Researcher: The surface this nanobody covers is a mostly helical patch of the manganese transport regulator from Bacillaceae, mixing hydrophobic and charged side chains.

The target is: MERGAYSVVSPSEERYLEEIYYQVLENGYARISHIAKSLNVGVPSASRMAGRLSSQGYLDYEPYGIINLTKKGFAIGRELERNHKVLENFFRLVKLEEALIQQEVKNIEHHISSEAVGKIKAYLEMHTKMKS

The starting binder is: EVQLVESGGGVVQPGGSLRLSCAASGFVFKFFPMYWYRQAAGIERELIATIKEDGGTKYVDSVKGRFTISRDNSENTMYLQMNSLRAEDTGLYYCARERPFRSRLMYWGQGTLVTVSS

Modeller: Every structure and every effect on binding here is a computational prediction, not a measurement.

Researcher: True or false: asparagine in place of both the binder's Lys58 and Arg102 changes binding very little.

Modeller: False; predicted binding improves greatly, making this variant the incumbent, the design to build on and beat. Position 58 makes no steady contact either way. Asn102, in CDR3, keeps arginine's hydrogen bond and packing with target Gln102, while binder Val28, Arg99 and Phe101 gain packing.

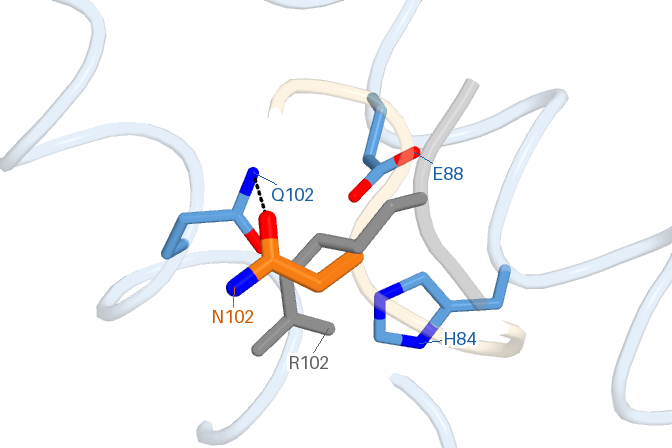
Asparagine (orange) in place of Arg102 (gray), with target His84, Glu88 and Gln102 in blue. Each close-up shows one of several predicted models, with close polar atoms joined by dashes; the text follows the consensus of the predictions, so the two can differ.

Researcher: I'm curious whether threonine in place of Glu53, with arginine in place of Asn102, holds the target more firmly.

Modeller: No, far less firmly, as modelled. No reliable pose emerges. Threonine cannot reproduce Glu53's salt bridge to target Arg78, but either replacement could be responsible.

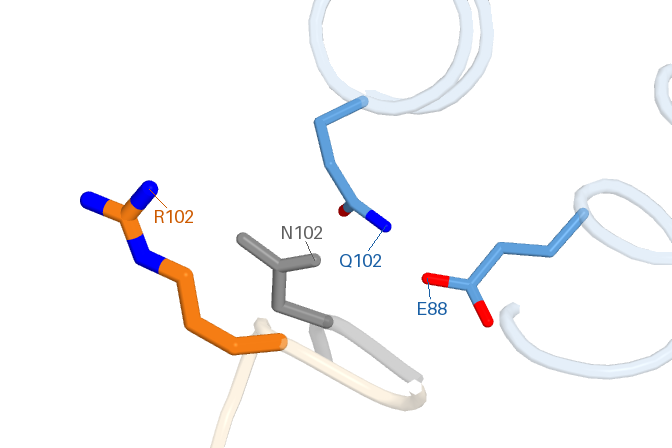
Arginine in place of Asn102, with target Glu88 and Gln102.

Researcher: With proline in place of Arg104, do we lose affinity?

Modeller: Yes, predicted affinity falls sharply. Arg104 rests against target Glu98, whereas this variant cannot be placed with confidence. Proline may restrict the loop's backbone unfavorably.

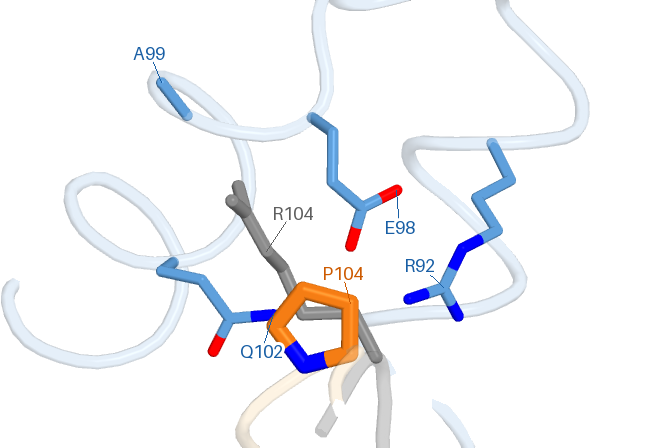
Proline in place of Arg104, overlaid on the incumbent's pose, with target Arg92, Glu98 and Gln102.

Researcher: With isoleucine in place of Phe27 and glutamine in place of Arg104, is binding more or less avid?

Modeller: Far less avid, the prediction suggests. Position 27 only grazes the target either way. Gln104 hydrogen-bonds to target Glu98, but binder Ser103 loses its bond to target Arg92, possibly a poor trade.

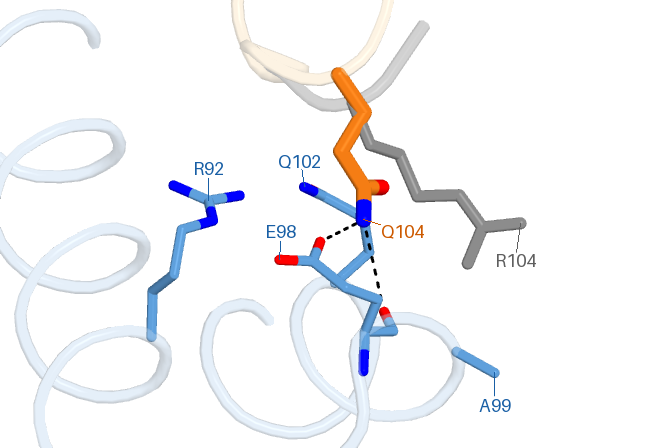
Glutamine in place of Arg104, with target Arg92, Glu98 and Gln102.

Researcher: Does arginine in place of Asn102, alone, do anything to binding?

Modeller: Yes, it greatly weakens predicted binding and leaves the pose uncertain. Since Asn58 remains, this points to Asn102 as the source of the earlier gain. A compact, neutral amide may suit target Gln102 better.

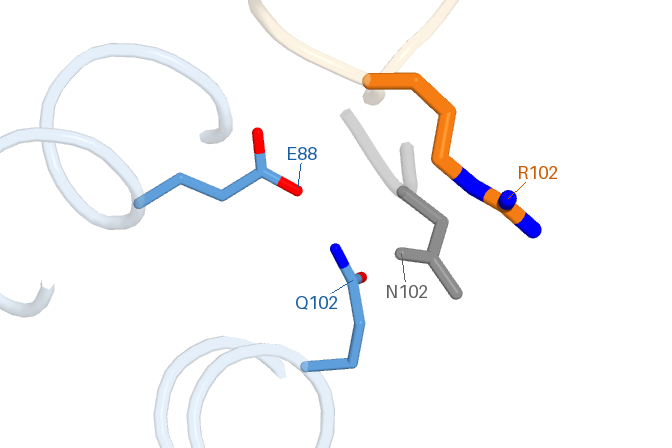
Arginine in place of Asn102, beside target Glu88 and Gln102.

Researcher: True or false: proline in place of Phe27 and tryptophan in place of Glu53 change little.

Modeller: False; computed binding deteriorates badly. Pro27 meets target Gly28, and Trp53 lies against target Arg78, giving up the salt bridge. Binder Asn102 also loses target Gln102. The new packing apparently cannot compensate.

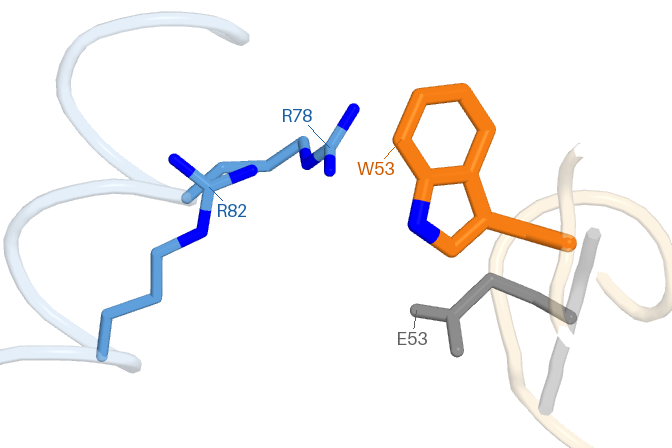
Tryptophan in place of Glu53, with target Arg78 and Arg82.

Researcher: Would aspartate in place of binder Glu98, with serine in place of Asn102, bind more firmly than the incumbent?

Modeller: No, less firmly, by prediction. Asp98 keeps the salt bridge to target Lys85. Ser102, perhaps too short, loses target Gln102 and only brushes the target's Lys85 and Glu88.

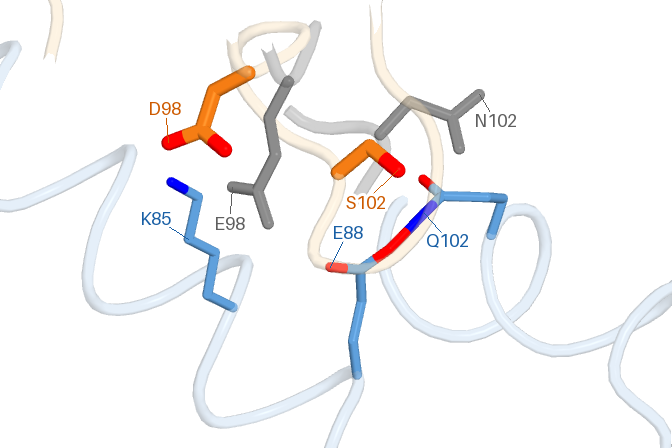
Serine in place of Asn102 and aspartate in place of Glu98, with target Lys85, Glu88 and Gln102.

Researcher: If we put alanine in place of Gly26 and isoleucine in place of Arg97, do we lose affinity?

Modeller: Yes, expected affinity drops steeply, and there is no dependable pose. Gly26 hardly touches target Glu26, while Arg97 forms a salt bridge with it. Losing that charge is a plausible cause, though not isolated.

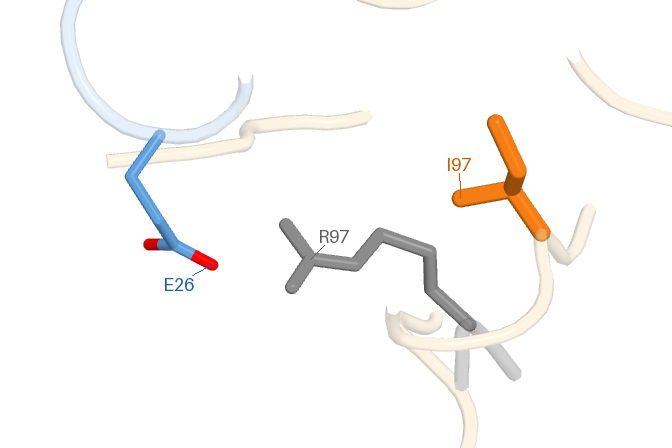
Isoleucine in place of Arg97, with target Glu26.

Researcher: With tyrosine in place of Phe31, does the binder hold on more or less avidly?

Modeller: More avidly, as modelled, so this becomes the incumbent. The ring still packs against target Leu25 and Phe74 and also reaches target Val24, perhaps covering this hydrophobic patch more fully.

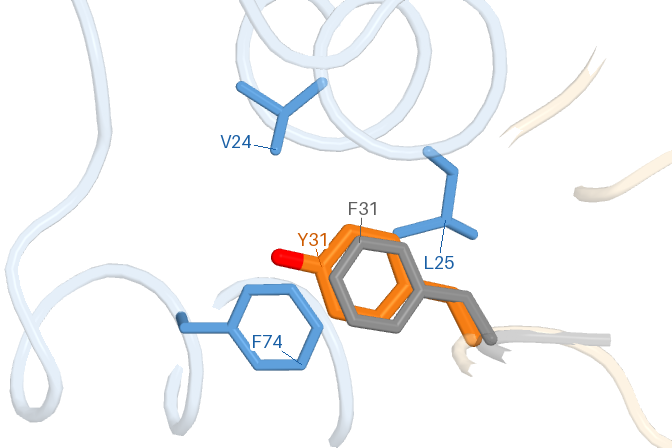
Tyrosine in place of Phe31, with target Val24, Leu25 and Phe74.

Researcher: Do tyrosine in place of Asn102 and glutamate in place of Arg104 affect binding at all?

Modeller: Yes, predicted binding is much weaker. Tyr102 touches target Gln102 without the hydrogen bond. Glu104 loses the packing against target Glu98, possibly through charge repulsion, and merely skims target Arg92.

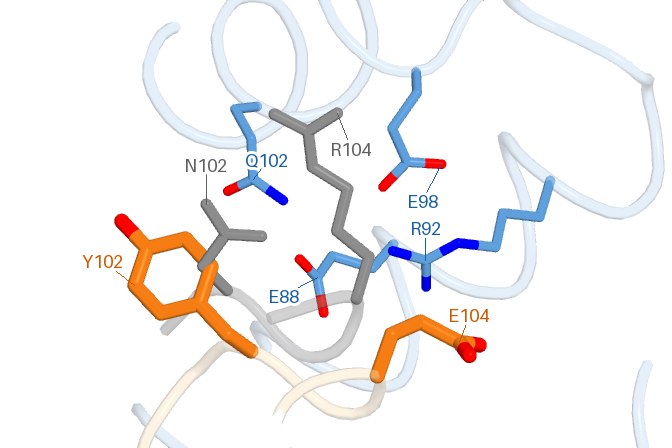
Tyrosine in place of Asn102 and glutamate in place of Arg104, with target Arg92, Glu98 and Gln102.

Researcher: True or false: alanine in place of Phe27 and phenylalanine in place of Pro100 make little difference.

Modeller: False; modelled binding deteriorates greatly, with no trustworthy pose. Pro100 sits against target Tyr22 and Leu25 and may shape CDR3, but its role cannot be separated from Phe27's.

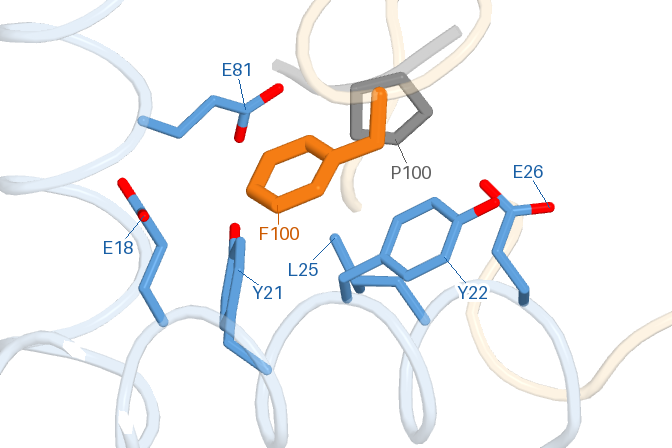
Phenylalanine in place of Pro100, with target Tyr21, Tyr22, Leu25 and Glu81.

Researcher: I wonder whether histidine in place of Phe32 and alanine in place of Arg104 give a firmer hold.

Modeller: Yes, firmer by prediction, and both pass into the incumbent. His32 keeps the packing on target Leu25 and adds a hydrogen bond to its backbone, which phenylalanine's ring cannot offer. Ala104 still contacts target Glu98. Either replacement could supply the gain.

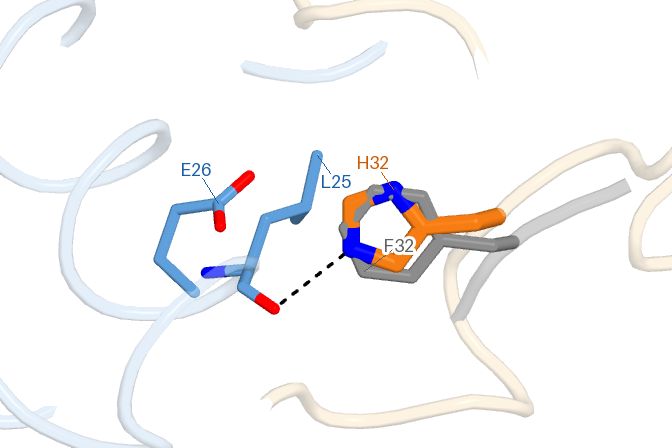
Histidine in place of Phe32, with target Leu25 and Glu26.

Researcher: Do isoleucine in place of Tyr31 and tryptophan in place of Tyr35 cost affinity?

Modeller: Yes, computed affinity falls a long way. Ile31 still meets target Leu25 and Phe74, but Trp35 loses tyrosine's hydrogen bond to target Lys85, and binder Val28 lets go of target Leu25.

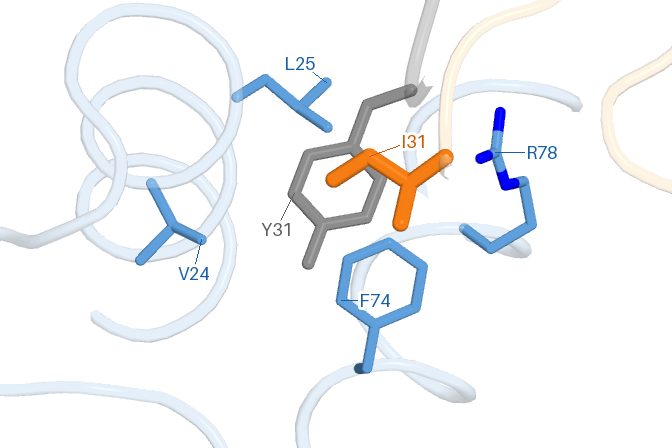
Isoleucine in place of Tyr31, with target Val24, Leu25 and Phe74.

Researcher: Is binding more or less avid with threonine in place of Asn102?

Modeller: Much less avid, the model suggests. Thr102 scarcely reaches target Gln102, losing the hydrogen bond, and binder Val28 and Tyr35 lose hydrogen bonds too. A short, branched alcohol seems a poor substitute for the amide.

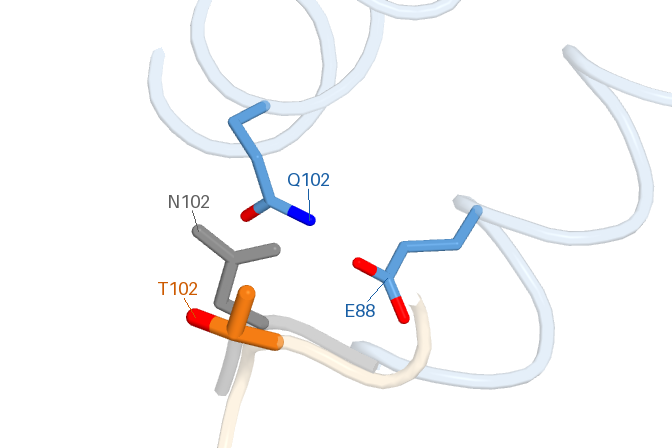
Threonine in place of Asn102, with target Glu88 and Gln102.

Researcher: Do alanine in place of Val28 and tyrosine in place of His32 do anything?

Modeller: Yes, they weaken predicted binding severely. Ala28 keeps the backbone hydrogen bond with target Leu25 but loses the packing. Tyr32 still packs there but hydrogen-bonds to target Glu26 instead. Both may loosen the grip on that leucine.

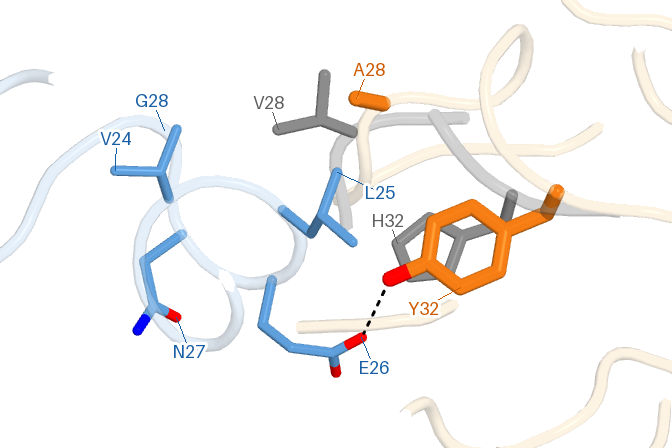
Alanine in place of Val28 and tyrosine in place of His32, with target Leu25 and Glu26.

Researcher: True or false: glutamate in place of Tyr31 and lysine in place of Asn102 hardly matter.

Modeller: False; expected binding is far poorer, and the pose is unresolved. Charge probably suits the target's Leu25 and Phe74 badly, and lysine may share arginine's drawback at binder position 102.

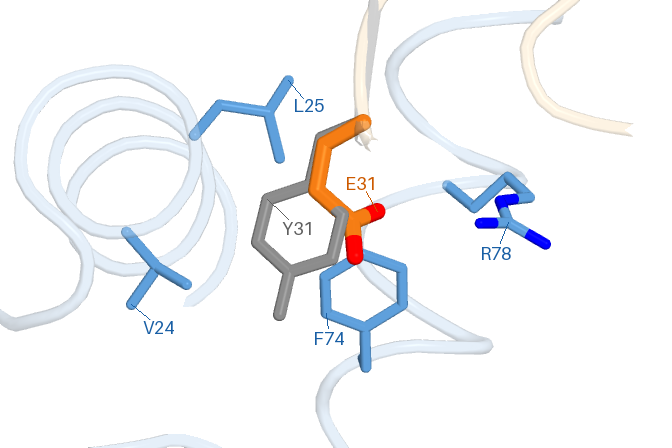
Glutamate in place of Tyr31, overlaid on the incumbent's pose, with target Leu25, Phe74 and Arg78.

Researcher: Would leucine in place of Phe27 and serine in place of Ala104 leave the target more firmly bound?

Modeller: No, less firmly, as computed. Position 27 stays marginal, while Ser104 trades packing on target Glu98 for hydrogen bonds to it and target Arg92. These contacts don't explain the decline.

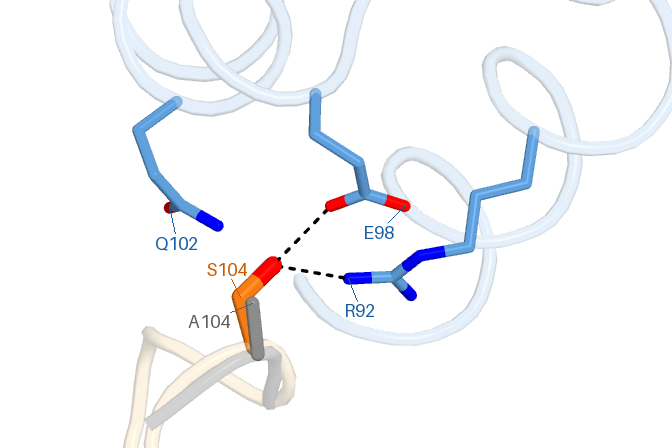
Serine in place of Ala104, with target Arg92, Glu98 and Gln102.

Researcher: With arginine in place of Pro100 and serine in place of Phe101, do we lose affinity?

Modeller: Yes, predicted affinity falls. Arg100 keeps proline's packing and adds bonds to target Tyr21 and Glu81, but approaches the target's like-charged Lys85. Ser101 retains target Tyr22 and the backbone bond to target His84, yet loses most of the ring's packing, which may outweigh the additions.

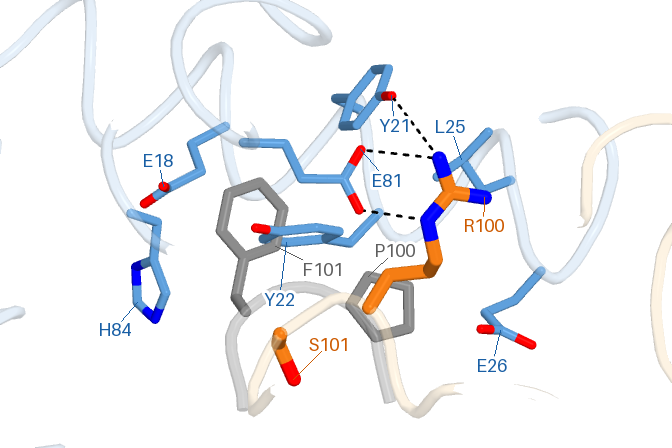
Arginine in place of Pro100 and serine in place of Phe101, with target Tyr21, Tyr22, Glu81 and His84.

Researcher: Which variant ranks highest overall?

Modeller: The incumbent carrying Tyr31, His32, Asn58, Asn102 and Ala104, predicted to bind far better than the start, with a confidently modelled interface.

Its sequence is: EVQLVESGGGVVQPGGSLRLSCAASGFVFKYHPMYWYRQAAGIERELIATIKEDGGTNYVDSVKGRFTISRDNSENTMYLQMNSLRAEDTGLYYCARERPFNSALMYWGQGTLVTVSS

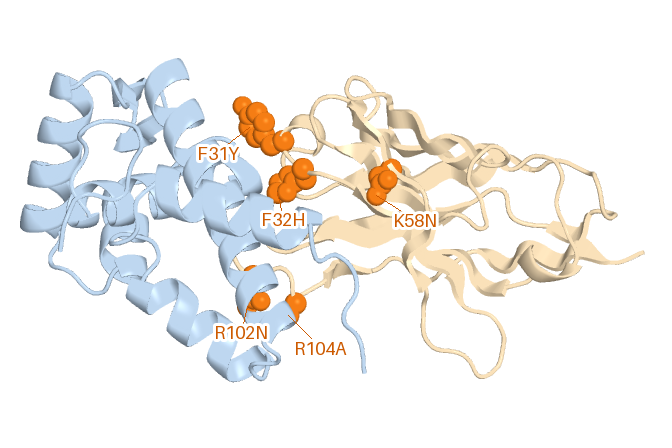
The final complex, target pale blue and binder pale orange, with side chains that differ from the start as orange spheres.

Researcher: What does this target want from a binder?

Modeller: The predictions favor surrounding target Leu25 with CDR1: valine at 28, tyrosine at 31, also covering target Phe74, and histidine at 32 bonding to the leucine's backbone. In CDR3, they favor Pro100 and a broad aromatic ring at 101, lying against target Tyr21, Tyr22, Leu80 and His84.

Around that core, the preferred design pairs binder Glu53, Arg97 and Glu98 with target Arg78, Glu26 and Lys85, respectively. Binder Tyr35 hydrogen-bonds to that lysine, and binder Ser103 to target Glu88 and Arg92. The clearest preference is asparagine at 102, facing target Gln102, while alanine suffices at 104.

The predictions argue against arginine or threonine at 102 and proline at 104. Less certainly, because those replacements come in pairs, they discourage breaking salt bridges, trimming hydrophobic contacts or replacing binder Phe27.